A phenylalanine sits on one helix of the target, a ParB/RepB/Spo0J family partition protein, amid a hydrophobic patch bordered by charged residues. A helical minibinder of 94 residues was modelled against this surface and mutated step by step. Every structure here was computed, and every verdict on binding is a prediction from a modelled interface, not a measurement.

The target sequence: MSNIKGPLISSQRYLDKAKVDDRAARFKRFIVSVYPIVLRGQQYTILMDGHHNYAAAKLAGIEPDYRPITKKVQRILGEMSGREREAFFINNVTDSNYYFVETGEVVHELVMPDTSCKFQAHAGNQWIFGGAA

The starting binder: SGRLPGETGEEATRRDAQAKVDFLDALVAIFSSPKSSKREKAGAELEILIVMNTLVDFNPEAFEKFAKRLKAEGQKEAYKMAEEVAAEHRKKKQ

Each mutant was built from the best design so far, the baseline, and compared with it.

For this binder, D16V with K92L was predicted to help binding greatly. Residue 16, in helix 1, moved from the target's Y14 to its D95 as the pose shifted. In helix 4, L92 stayed against target I31 but gave up the lysine's hydrogen bond to S33 and salt bridge to D49. Shedding the aspartate's charge may have paid for those losses, though the pair left the credit unclear. Both mutations were carried forward.

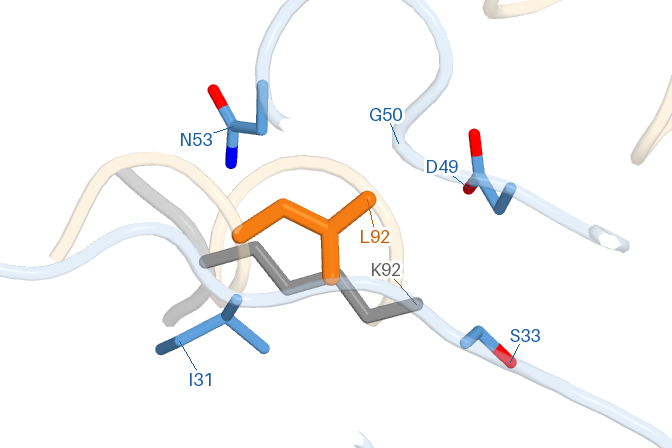
K92L beside target I31, S33, D49 and N53, with the old side chain gray, the new one orange and target residues blue. The close-ups each come from a single predicted structure, whose polar contacts are dashed; only those that persist from model to model count as bonds in the text.

In silico, A42L with K93L raised affinity. In helix 2, where alanine had made no lasting contact, L42 reached the target's I76, E79 and M80. In the binder's tail, L93 settled against target F27, removing a positive charge from beside target R23. Better hydrophobic coverage and less repulsion were both plausible causes, and the pair joined the baseline.

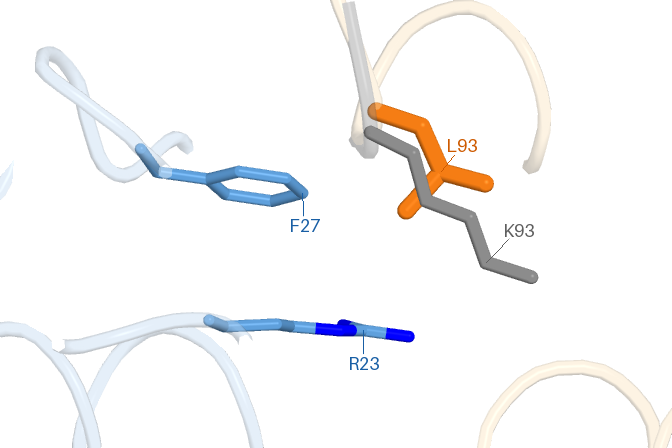
K93L with target R23 and F27.

The predicted result for T13W was a neutral change. The tryptophan gave helix 1 a contact with target Y14, but the pose shifted and binder D57 lost its salt bridge to target R23, perhaps cancelling the gain. T13 stayed.

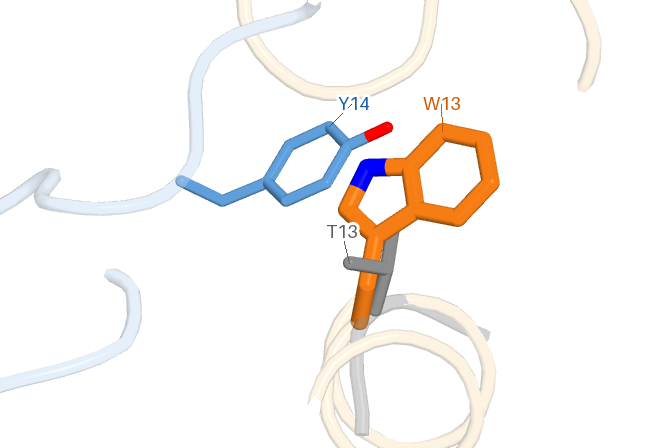
T13W near target Y14, with the old binder laid onto the new pose.

The mutant carrying E45D and Q94I was modelled as a weaker binder than the baseline. E45, in helix 2, had formed salt bridges with the target's K72 and R75, whereas the shorter aspartate only grazed target I76. At the binder's end, I94 lost a backbone hydrogen bond to target R29. Either loss could have mattered, and neither mutation was kept.

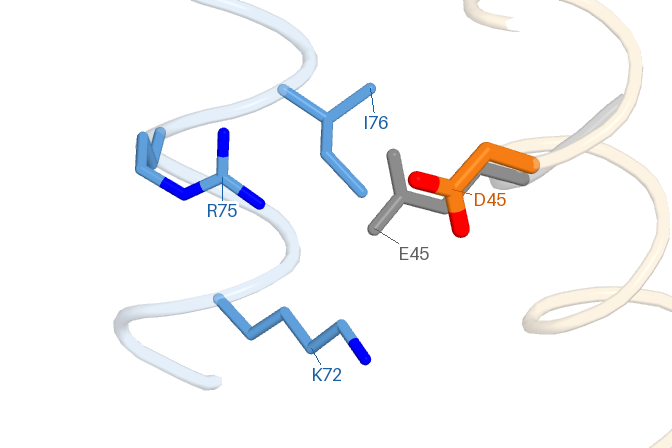
E45D with target K72, R75 and I76.

When P60K was introduced, the computed verdict was no real change. The proline in helix 3 had only brushed target K19, and the lysine found no steady partner, so the baseline stood.

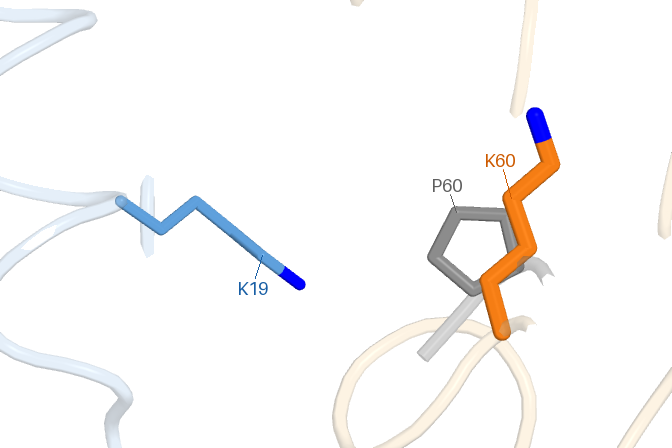
P60K near target K19.

For this binder, L46I with L92E was predicted to hinder binding. The branched isoleucine remained in the target's hydrophobic patch, trading M80 for V73. E92 put a negative charge next to target D49. That repulsion was a likely culprit, although the altered fit at 46 may have contributed. Both were dropped.

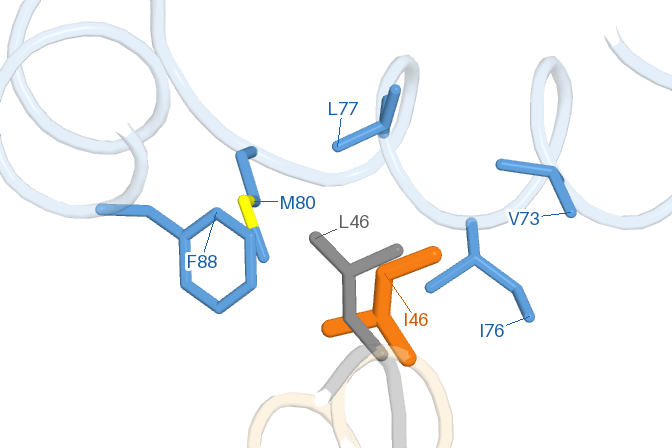
L46I among target V73, I76, L77, M80 and F88.

In silico, D57Y lowered affinity sharply. This helix 2 aspartate had made a salt bridge with target R23 and a hydrogen bond with target H52. Tyrosine still leaned on H52 but made neither bond, and the pose shifted. The spot appeared to need a compact acid more than a large ring, and D57 stayed.

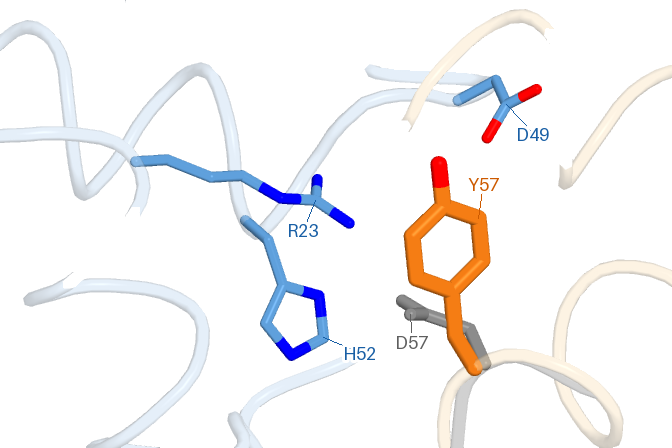
D57Y with target R23, D49 and H52, the old binder laid onto the new pose.

The prediction for L92K came to an improvement. Restoring lysine preserved the contact with target I31 and recovered the bonds to target S33 and D49, probably because its long hydrocarbon stem can pack while its charged tip pairs. It entered the baseline. In hindsight, this suggested that D16V had driven the first mutant's gain.

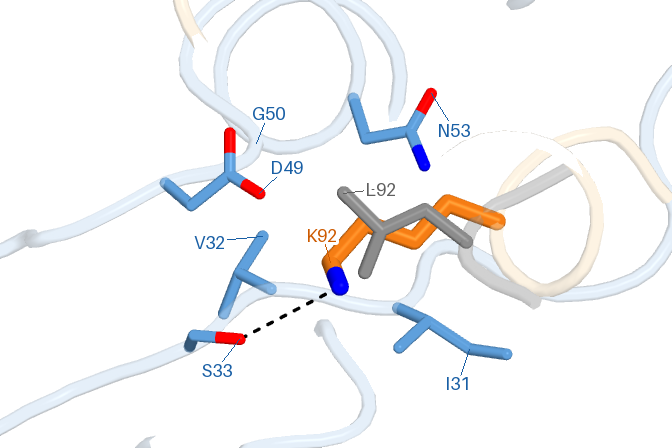
L92K with target I31, S33, D49 and N53.

Built from this baseline, the mutant with E45D and E88R was predicted to be much the weaker binder. Shortening residue 45 again cost the salt bridge to target R75. In helix 4, R88 gained a hydrogen bond to target S33, while the binder's K92 lost its backbone bond to target N53. E45D had now featured in two setbacks, though never alone. The pair was discarded.

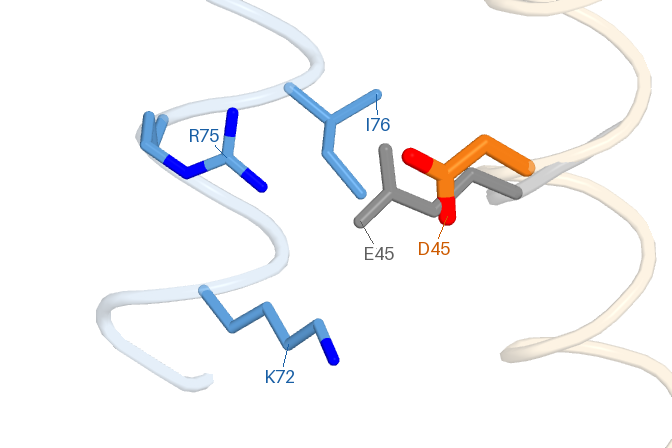
E45D beside target K72, R75 and I76.

With F23K introduced, the verdict for modelled binding was little change. The helix 1 phenylalanine had skimmed target N125, and the lysine merely skimmed target V93, so little seemed to be at stake. F23 remained.

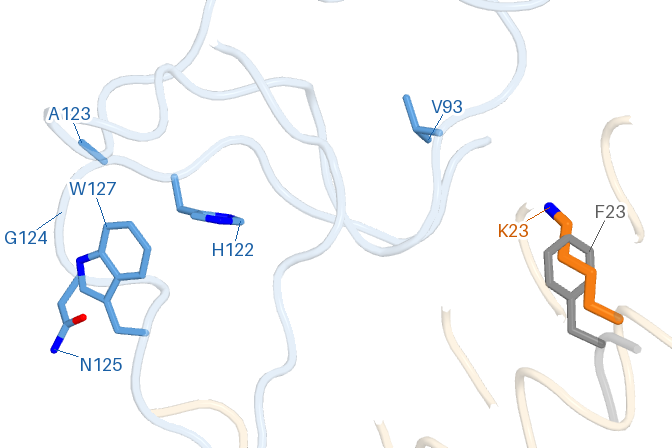
F23K with target V93, H122, N125 and W127.

For this binder, F58L was predicted to help binding. The smaller helix 2 side chain left the target's H52 for its Y14. Binder A12 also came against Y14, and binder T13 hydrogen-bonded to it, so removing the bulky ring may have let helix 1 close around the tyrosine. F58L was carried forward.

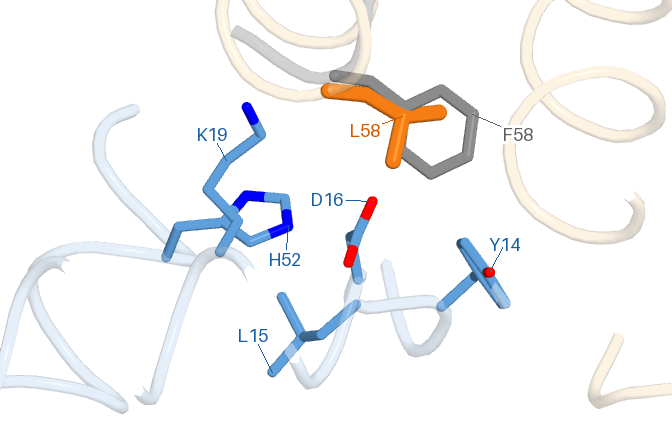
F58L with target Y14, L15, D16, K19 and H52.

In silico, A44I left affinity about where it was. Neither side chain held a steady contact from this helix 2 position, so the added bulk apparently had nothing to grip. Alanine was retained.

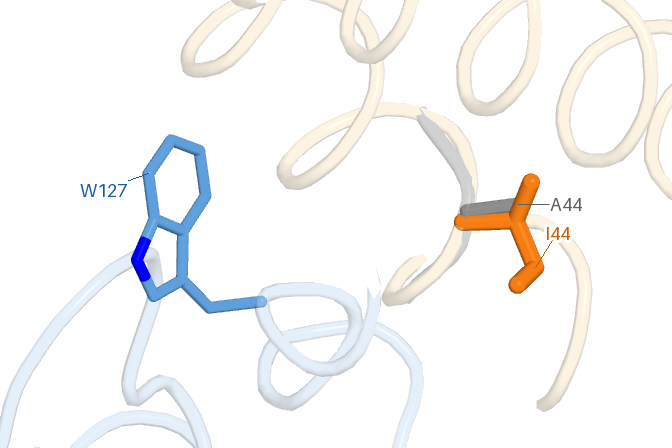
A44I with target W127.

E47H with L49R amounted to a neutral change in the predictions. H47 stayed on target F88 and added a hydrogen bond to target N92. However, R49 brought a positive charge close to target K72, which lost its salbridge partner, the binder's E84. The effects may have offset each other, and neither mutation was adopted.

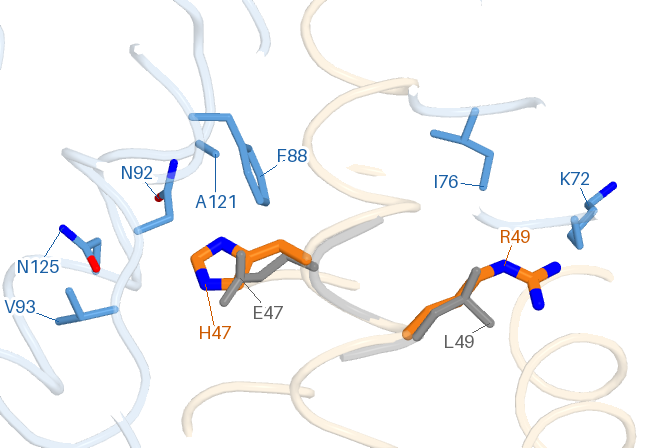
E47H and L49R with target K72, I76, F88 and N92.

The G43V mutant was modelled as neither stronger nor weaker than the baseline. Glycine had made only glancing contacts from helix 2, while valine rested against the target's F88, F119 and H122. The contacts did not explain why this brought no gain. G43 stayed.

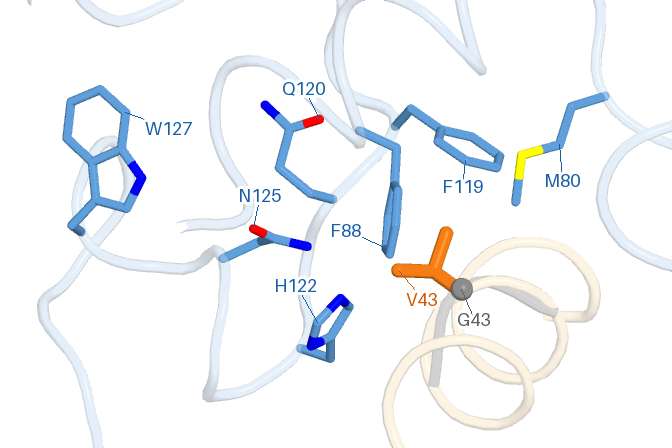
G43V among target M80, F88, F119 and H122.

When E84D and K92H were introduced in helix 4, the computed verdict was no appreciable change. The shortened acid still reached target K72. Histidine lost the salt bridge to target D49 but still lay against it and target I31, hinting that another polar side chain could stand in for lysine. The baseline was unchanged.

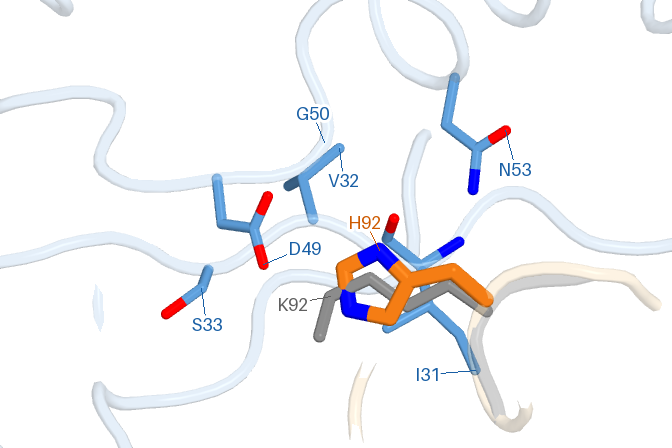
K92H with target I31, S33, D49 and N53.

For this binder, T13V with F23K was predicted to be binding-neutral. Valine gave up the threonine's hydrogen bonds to target Y14 and D16, though it still touched the latter, and K23 lost the phenylalanine's contact with target I128. Those interactions seemed dispensable, but the pair was not kept.

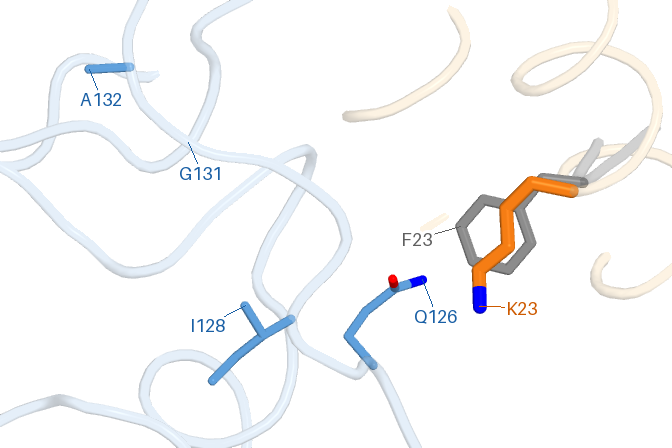
F23K with target Q126, I128, G131 and A132.

In silico, T54A with H89Y did not noticeably alter affinity. Alanine removed a hydrogen bond from helix 2 to target Q12, while tyrosine in helix 4 made one to target R23, which histidine had scarcely reached. It may have been an even trade, and the baseline held.

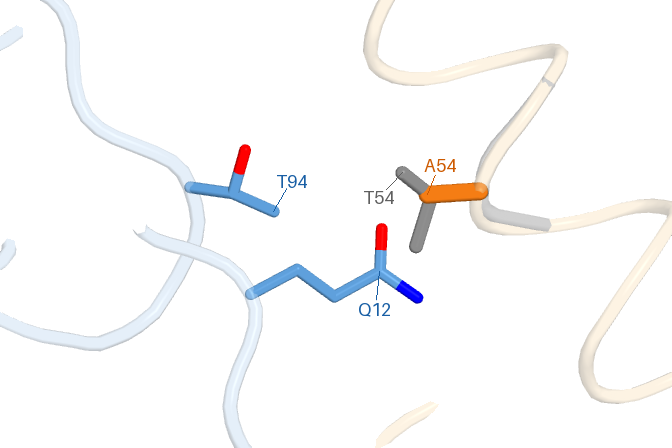
T54A with target Q12 and T94.

The best design overall was therefore the one reached with F58L, which also carried D16V, A42L and K93L. It was predicted to bind far better than the start, with a confidently modelled interface.

Its sequence: SGRLPGETGEEATRRVAQAKVDFLDALVAIFSSPKSSKREKLGAELEILIVMNTLVDLNPEAFEKFAKRLKAEGQKEAYKMAEEVAAEHRKKLQ

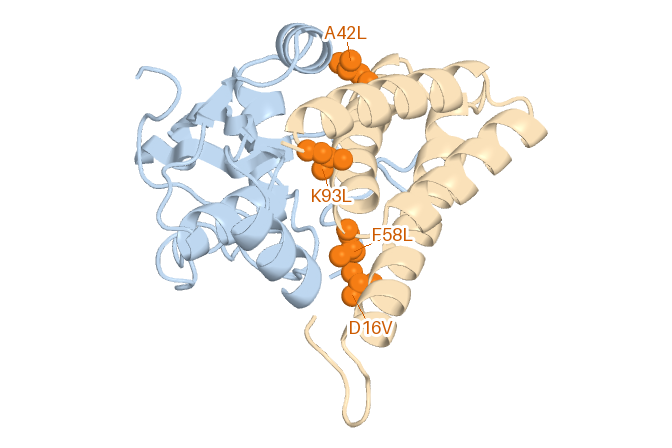
The whole final complex, with the target pale blue, the binder pale orange and side chains that differ from the start as orange spheres.

The predictions favored a binder whose helix 2 laid L42, L46 and I50 across the target's hydrophobic patch around I76, M80 and F88, with complementary charges nearby. The clearest of these was aspartate at 57, facing target R23 and H52. Lysine at 92 beat leucine beside target D49, with histidine apparently tolerated, and position 45 seemed to need glutamate's reach to meet target R75. Near target Y14, leucine was preferred to phenylalanine at 58, and probably valine to aspartate at 16. Leucine at 93 suited target F27, although its benefit was never separated from that of A42L.

The models argued against tyrosine at 57 and, less certainly because the mutations came in pairs, against a shorter acid at 45 or a negative charge at 92. Extra bulk at binder positions 13, 43 and 44 brought no predicted gain, even where it touched more of the target.